Biochemist: The target is an L,D-transpeptidase catalytic domain from Bacillota: MTIRVYKAQRALEAWRDGRCVLRAGVSLGPGAAEGRKLREGDLRTPEGGYFVCAKNASSKYYLSLGISYPNARDAREGFARGEITGEQLEAIISAEIGRRRPDWDTPLGGFVMIHGEHPGGRTGDWTAGCAALKNADMRALFEMAEIGDEVEILP

The starting binder is this nanobody, numbered sequentially: QVQLQESGGGLVQAGGSLRLSCTTSGLTLSNYILSWFRQAPGEEREFVGAIFGSGDITDYADSVKGRFTISRDNAKNTFYLQMNSLKTEDTAVYYCAAKDKKSPATYTGSGYWGQGTQVTVSS

Here is the predicted structure of the unmutated complex.
């Protein structure tokens, strides 16, 4: 299955066997329009090719799917900016090749999720860079999603 | 004293192949990220690819993936760029570089660079 997040449209689609099997609205963070995520704390949503690397049925935001940010491109660029070490870069690239969860504790940030609603009922661009769905949509997505499913995040 | 020197550049027809070498001295290659960059006239320097000195991990720019291969020979203190299926767009000065794996690459003095070798791909 492929999950597609369209940042400008505030939309998420799930695709299976060439068919769109889910279409939902998303809430992002206040940095979403400023470009793709570059580092911890920038409140931006990543752009590019990722995969589902974690599933958590016990989230404060209902259900969550962990996204494999940073990917190799994110890490190469972060290294070029001097924000991570070569050892951190190597580990992130190795995780992408092996389709494992990357190190989320580097200066590039991590813990980028697709998840359900804020428990206090917040709307608009309320996340710190994650993609938030209404709980009904998040439940439908979570039931279909598998570790390793492709996630494509588009401007 | 650390030195890097490129060799193997030259003129080649589109569709042809070249192998660049970067000969190093004063380095233990396994401790470094070994990389190739290129710069065409009037353009910014562009990442081409890298191999980690421990030997198992490579990374390539999308524009060269599947056509270029980086390898190394630690015993000869040399790493290579094999360029296949060359295009006129690959015309540039190619630079080799070695950067310490343990420090961030923010500083101009944090890595070592070769002087460059010209690659010209004719139609």
């Amino acid at each position: 299955m492929t999950i597609r997040v369209y940042k400008a449209q505030r939309a998420l689609e799930a695709w299976r066997d060439g068919r769109c099997v889910l279409r939902a609205g998303v809430s992002l963070g206040p940095g979403a329009a400023e470009g793709r995520k570059l580092r911890e704390g920038d409140l931006r949503t990543p752009e590019g090719g990722y995969f589902v690397c974690a599933k958590n049925a016990s989230s404060k935001y209902y259900l969550s799917l962990g996204i494999s940010y940073p990917n190799a491109r994110d890490a190469r660029e972060g290294f070029a900016r001097g924000e991570i070490t070569g050892e951190q870069l190597e580990a992130i690239i190795s995780a992408e090749i092996g389709r494992r969860r990357p190190d989320w504790d580097t200066p590039l940030g991590g813990f980028v999720m697709i998840h359900g609603e804020h428990p206090g009922g917040r709307t608009g661009d309320w996340t710190a860079g994650c993609a938030a769905l209404k709980n009904a949509d998040m439940r439908a997505l979570f039931e279909m999603a598998e570790i390793g499913d492709e996630v494509e995040i588009l401007p | 004293q650390v030195q890097l020197q490129e060799s193997g550049g030259g003129l080649v027809q589109a569709g042809g192949s070249l192998r660049l070498s970067c000969t190093t001295s004063g380095l233990t290659l396994s401790n470094y990220i070994l990389s190739w960059f290129r710069q065409a006239p009037g353009e910014e320097r562009e990442f081409v690819g890298a191999i980690f000195g421990s030997g198992d991990i490579t990374d390539y720019a999308d524009s060269v993936k599947g056509r270029f291969t980086i390898s190394r020979d630690n015993a000869k203190n040399t790493f290579y760029l094999q360029m296949n299926s060359l295009k006129t767009e690959d015309t540039a000065v190619y630079y080799c570089a070695a950067k310490d794996k343990k420090s961030p690459a923010t500083y101009t003095g944090s890595g070592y660079w070769g002087q460059g070798t010209q690659v010209t791909v004719s139609s």

Every structure and binding effect we discuss is computed, and none is measured.

Does I57E reduce the binder's hold on the target?

Structural biologist: Yes, the predicted hold is reduced. The binder's I57, in CDR2, lies against E90, I93 and S94 on a target helix, and with glutamate there the complex has no reliable pose. Losing a hydrophobic side chain while bringing a negative charge near E90 is a plausible cause. The starting design remains our template.

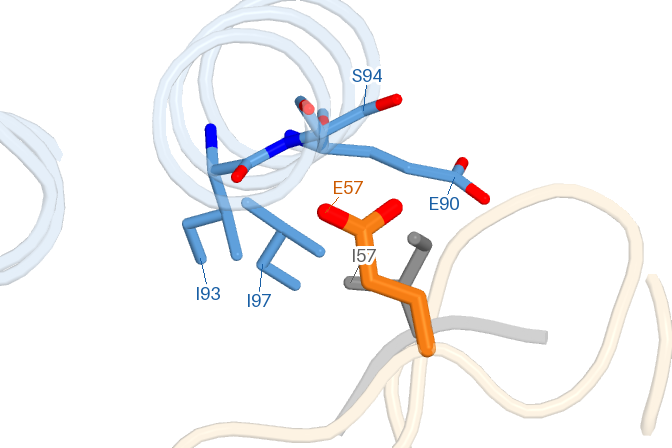
I57E on the template's pose near target E90, I93, S94 and I97, with the old side chain gray, the new one orange and target residues blue. Dashes in these pictures mark polar contacts in a single prediction; the text goes by what most predictions agree on, which may be fewer bonds.

Biochemist: Does I57F strengthen binding?

Structural biologist: No, predicted binding gets weaker, and again the binder cannot be placed with confidence. Phenylalanine is hydrophobic, so that property alone is not enough. I suspect its rigid ring fits the helix surface less well than isoleucine.

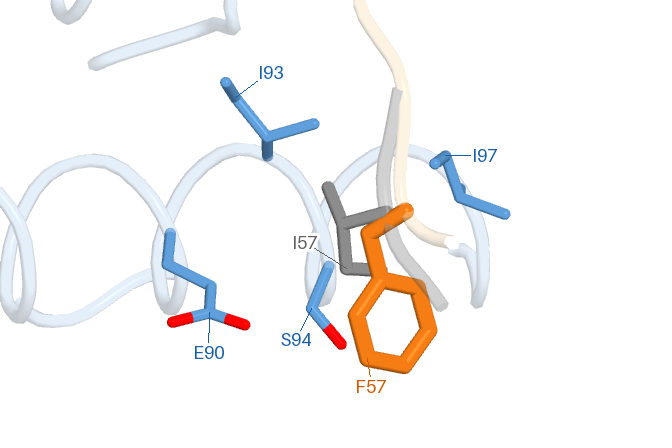
I57F on the template's pose, with target E90, I93, S94 and I97.

Biochemist: How does I57F together with S103G affect the bound state?

Structural biologist: The modelled bound state is destabilised. The binder's S103, in CDR3, only grazes target F79, T85 and G86. Glycine adds backbone freedom there, but the pose remains uncertain, as with I57F alone, so there is no sign of a rescue.

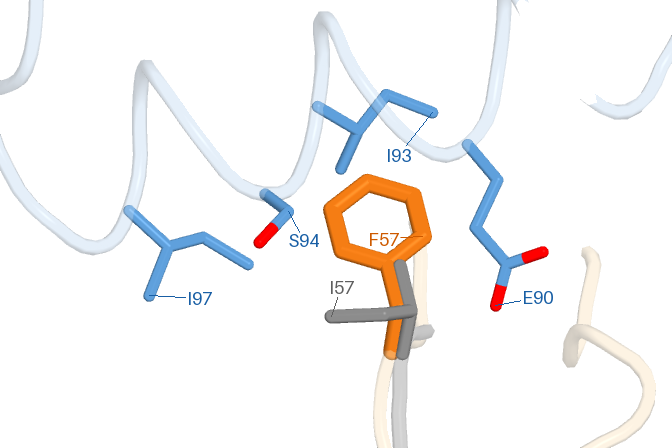
I57F from the double mutant, overlaid on the template's pose beside target E90, I93, S94 and I97.

Biochemist: Are T58N and S103L together likely to harm binding?

Structural biologist: Yes, they are predicted to be harmful, and no dependable pose emerges. In the template, CDR2's T58 just brushes target I93 and I97, and S103 is similarly peripheral. Such light contacts don't explain the decline, and I can't tell which substitution is responsible.

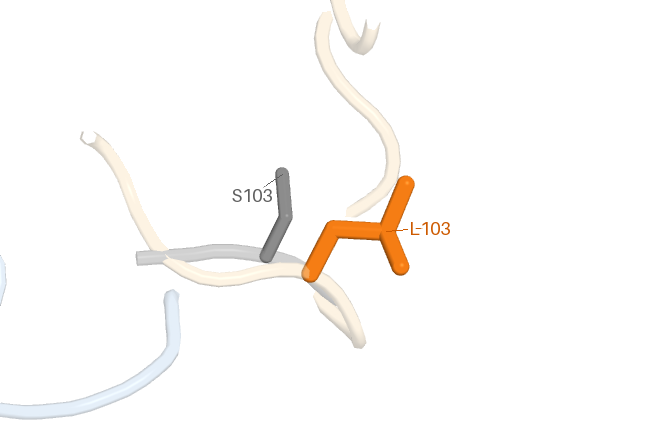
S103L, with no target residue close enough to draw.

Biochemist: Is the binder improved by I57R with D59F?

Structural biologist: It appears not; predicted binding worsens and the pose is uncertain. The binder's D59, also in CDR2, forms a salt bridge with target R76 and rests against I93. Phenylalanine cannot make that bridge, while arginine puts a long, charged side chain where isoleucine sat. Either could be costly.

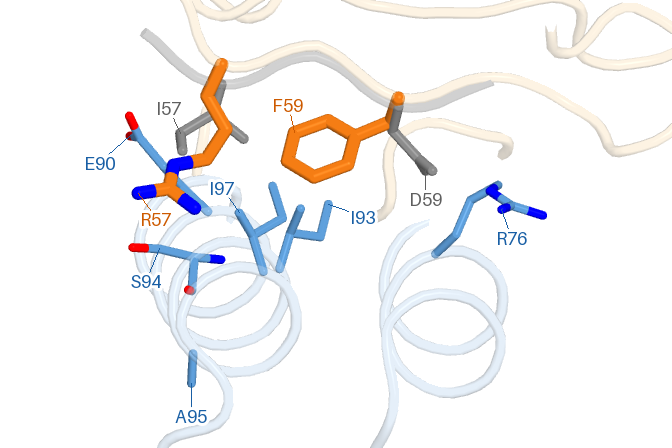
I57R and D59F on the template's pose, with target R76, E90, I93, S94 and I97.

Biochemist: Do I57V and K99V together loosen the binder's hold?

Structural biologist: No, the predicted hold becomes far firmer, and this mutant becomes the template. V57 still meets target E90, I93 and S94, while V99 in CDR3 lies against target F79, as the lysine did. With the partners unchanged, the contacts don't account for so large a gain. Valine may fit more neatly at 57, or spare the cost of holding a flexible, charged side chain against an aromatic ring at 99. Neither substitution can claim the credit alone.

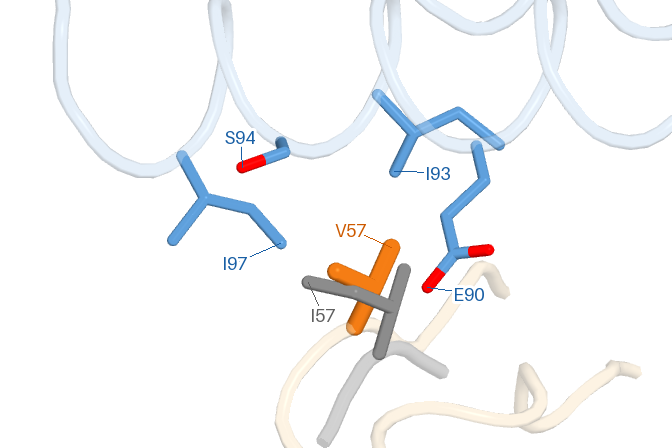
I57V beside target E90, I93, S94 and I97.

Biochemist: Does T106P strengthen binding?

Structural biologist: No, predicted binding stays roughly where it was. Proline at this CDR3 position sits against target A80, just as threonine does. Elsewhere, the binder's I33 loses target G86, V99 loses F79, and K101 loses its salt bridge to E90. The contacts don't reveal why those losses cost so little. The template keeps threonine.

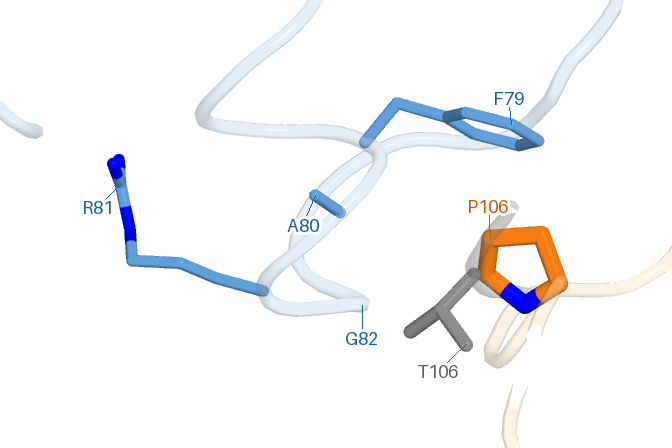
T106P with target F79, A80, R81 and G82.

Biochemist: What do G53A and K101D together do to the bound state?

Structural biologist: They strongly destabilise it in the prediction, leaving no trustworthy pose. In the template, CDR3's K101 lies against target G86 and E87, makes backbone-to-backbone hydrogen bonds with them, and pairs its charge with E90. Aspartate would probably be repelled by those glutamates. But G53 in CDR2, which only skims E90, also gains a methyl group that might strain its loop, so the charge reversal may not be the whole cause.

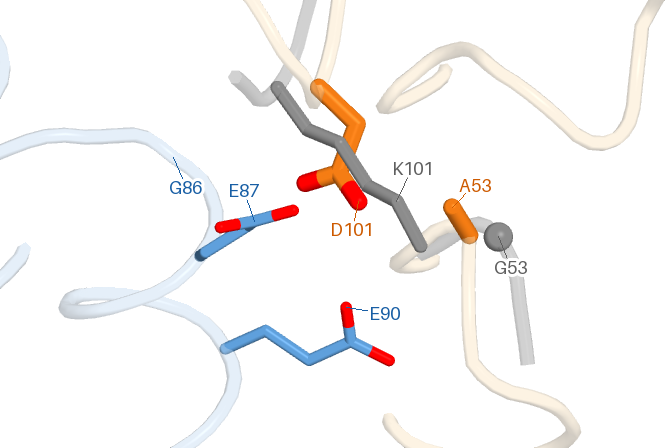
K101D and G53A on the template's pose, with target G86, E87 and E90.

Biochemist: Is F52Q with T106I likely to be harmful?

Structural biologist: Yes, the prediction is that it is very harmful, with no clear placement of the binder. The ring of F52, in CDR2, covers target L89, E90 and I93, and polar glutamine is probably a poor match for that largely hydrophobic patch. Position 106 tolerates proline beside target A80, which makes me suspect F52Q more, though isoleucine could behave differently.

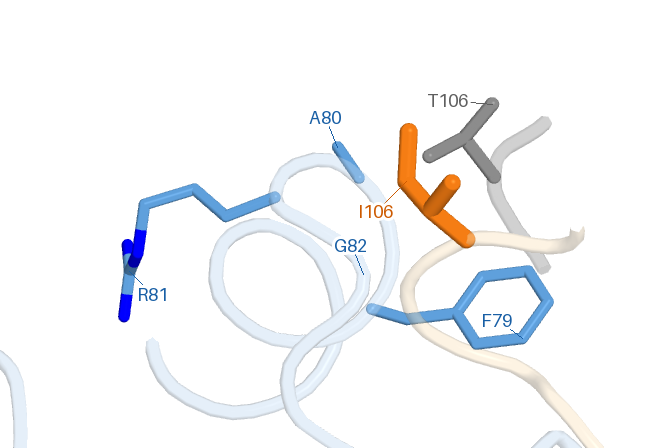
T106I on the template's pose, with target F79, A80, R81 and G82.

Biochemist: Is the binder improved by T58I and A105L?

Structural biologist: It appears not; modelled binding worsens. The binder's T58 is in slight contact with target I93 and I97, and I58 grazes only I97. In CDR3, A105 skims target F79, G82 and I84, whereas L105 skims only F79. The binder's I33 also loses G86, and K101 no longer nestles against G86 and E87. The added hydrophobic bulk brings no new packing and may unsettle the neighbouring contacts.

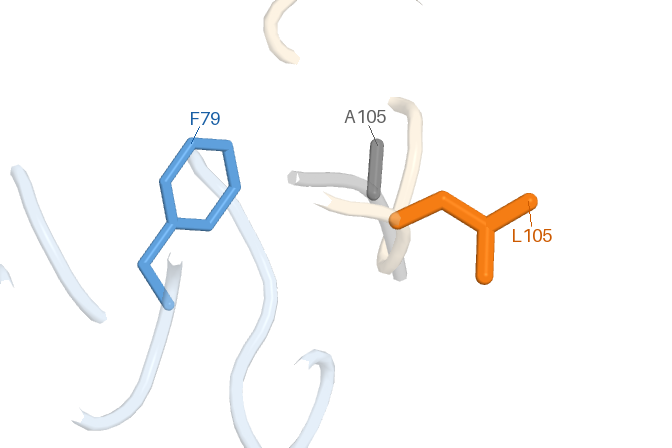
A105L beside target F79.

Biochemist: Do F52V and S54N together reduce the hold?

Structural biologist: Yes, the computed hold is reduced. V52 keeps target E90 but no longer reaches L89 or I93. Further along CDR2, S54 hydrogen-bonds to E90, whereas N54 finds no lasting partner. The binder's K101 also loses its packing against E87, and P104 against T85. Both substitutions give something up, so I can't divide the blame.

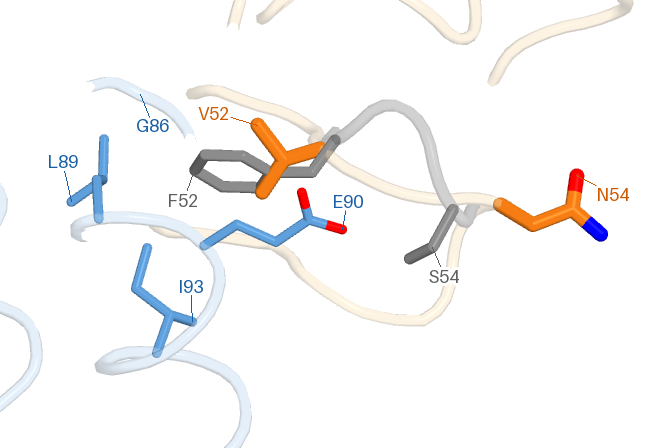
F52V and S54N with target G86, L89, E90 and I93.

Biochemist: Does G55S strengthen binding?

Structural biologist: Yes, it strengthens predicted binding, and this mutant is the new template. G55, in CDR2, has no consistent contact with the target, while serine hydrogen-bonds to target E90. A small hydroxyl side chain suits a carboxylate, and the new bond probably outweighs the lost contact between the binder's I33 and target G86.

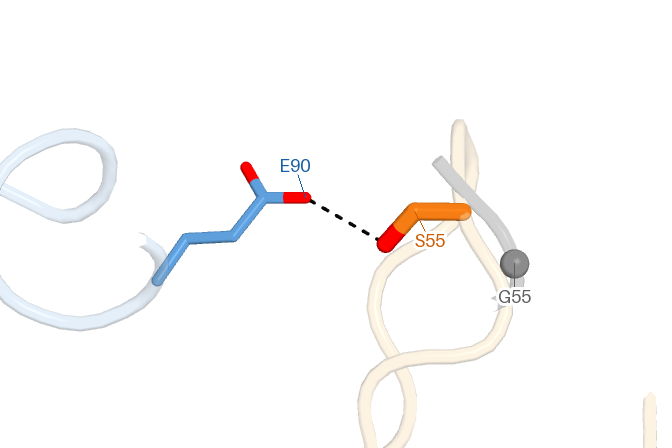
G55S beside target E90.

Biochemist: How would you characterise the impact of D59E on the bound state?

Structural biologist: The predicted bound state is greatly destabilised. E59 keeps the salt bridge to target R76 but loses aspartate's contact with I93. The binder's framework residue F47 comes away from R76, and V99 from target F79. New contacts from F52 to target G86 and from S54 to E90 don't compensate. My inference is that the extra methylene shifts how the binder sits, so length matters here as well as charge.

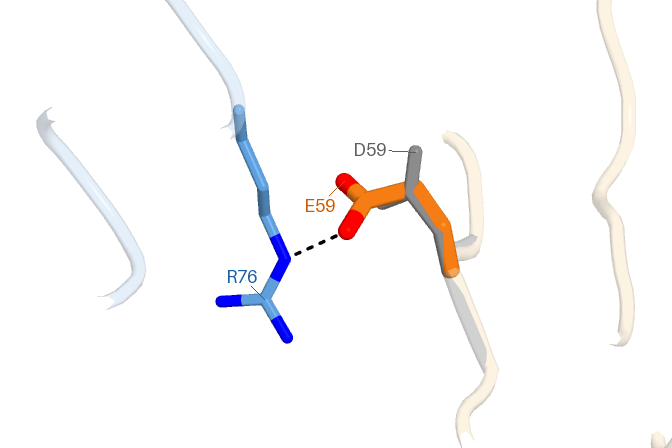
D59E and target R76, with the template overlaid on the mutant's pose.

Biochemist: Is S54E with T58Q likely to harm binding?

Structural biologist: No, the pair is predicted to be neutral, so the template stands. In this template S54 only brushes target E90, and E54 has no persistent contact. Q58 grazes target I93 and I97 much as threonine does. With S55 bonding to E90, position 54 may have little to lose.

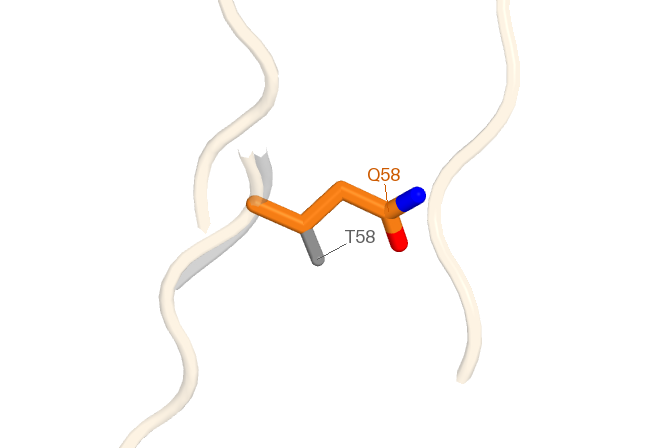
T58Q, with no target residue near enough to show.

Biochemist: Is the binder improved by F52Y with D59E?

Structural biologist: It appears not; predicted binding is much worse, and the pose becomes unreliable. Tyrosine adds a hydroxyl to the ring facing target L89, E90 and I93, while glutamate lengthens the partner of R76. D59E is already very damaging alone, so this says little about tyrosine except that it offers no rescue.

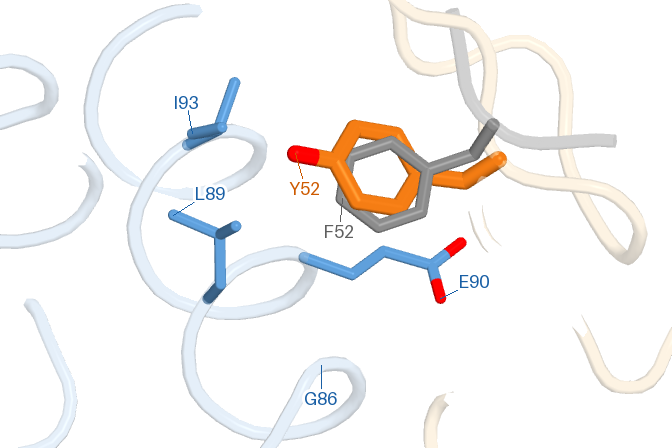
F52Y with target G86, L89, E90 and I93.

Biochemist: Do I33V and D100S together reduce the hold?

Structural biologist: No, the predicted hold becomes firmer, and both are kept. V33, in CDR1, rests on target F79 as isoleucine did. D100, in CDR3, has no stable contact, whereas S100 lightly touches F79. The binder's framework residue Y60 also gains a backbone hydrogen bond to target R76. Trimming a side chain and removing a charge near F79 may let the binder settle better, but their effects can't be separated.

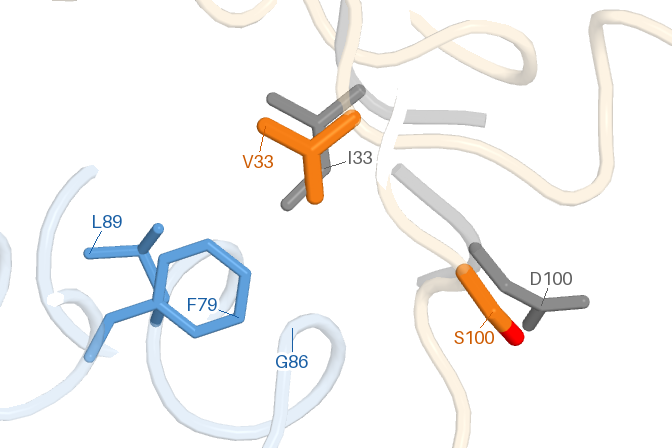
I33V and D100S with target F79, G86 and L89.

Biochemist: Which design comes out best overall?

Structural biologist: That last mutant, which carries I33V, G55S, I57V, K99V and D100S. It has a confidently modelled interface and is predicted to bind far better than the starting design.

Its sequence is: QVQLQESGGGLVQAGGSLRLSCTTSGLTLSNYVLSWFRQAPGEEREFVGAIFGSSDVTDYADSVKGRFTISRDNAKNTFYLQMNSLKTEDTAVYYCAAVSKKSPATYTGSGYWGQGTQVTVSS

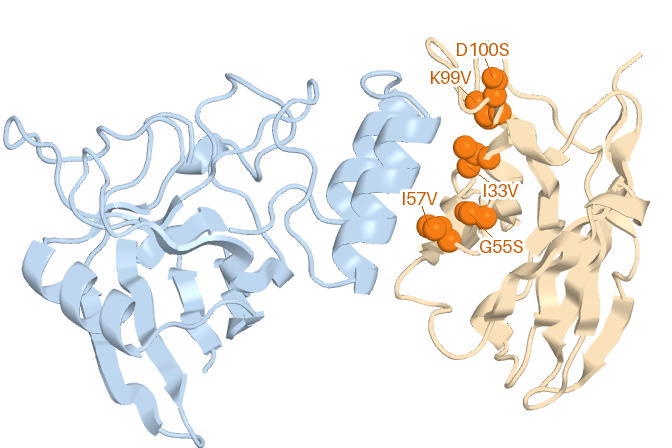
The whole final complex, with the target pale blue, the binder pale orange and the side chains that differ from the start as orange spheres.

Biochemist: What does this target want from a binder?

Structural biologist: The predictions favor close hydrophobic packing on a mostly helical surface, with well-placed polar partners around it. Target F79 is met by the binder's V33, V99 and Y107. The patch at target L89 and I93 is covered by F52, with V57 beside it on I93. Position 57 seems to need a compact, branched hydrophobic side chain.

Target R76 favors the short acidic side chain of D59, supported by F47 and the hydrogen bond from Y60. The target's acidic E87 and E90 suit donors and positive charges: S55 hydrogen-bonds to E90, K101 bridges to E90 while its backbone binds G86 and E87, and K102 bridges to E87.

The clearest things to avoid are glutamate or phenylalanine at binder position 57, and glutamate at 59, even though it keeps the salt bridge. On the less certain evidence of paired substitutions, the predictions also favor keeping phenylalanine at 52 and lysine at 101, and avoiding extra hydrophobic bulk at peripheral positions such as 58, 103 and 105.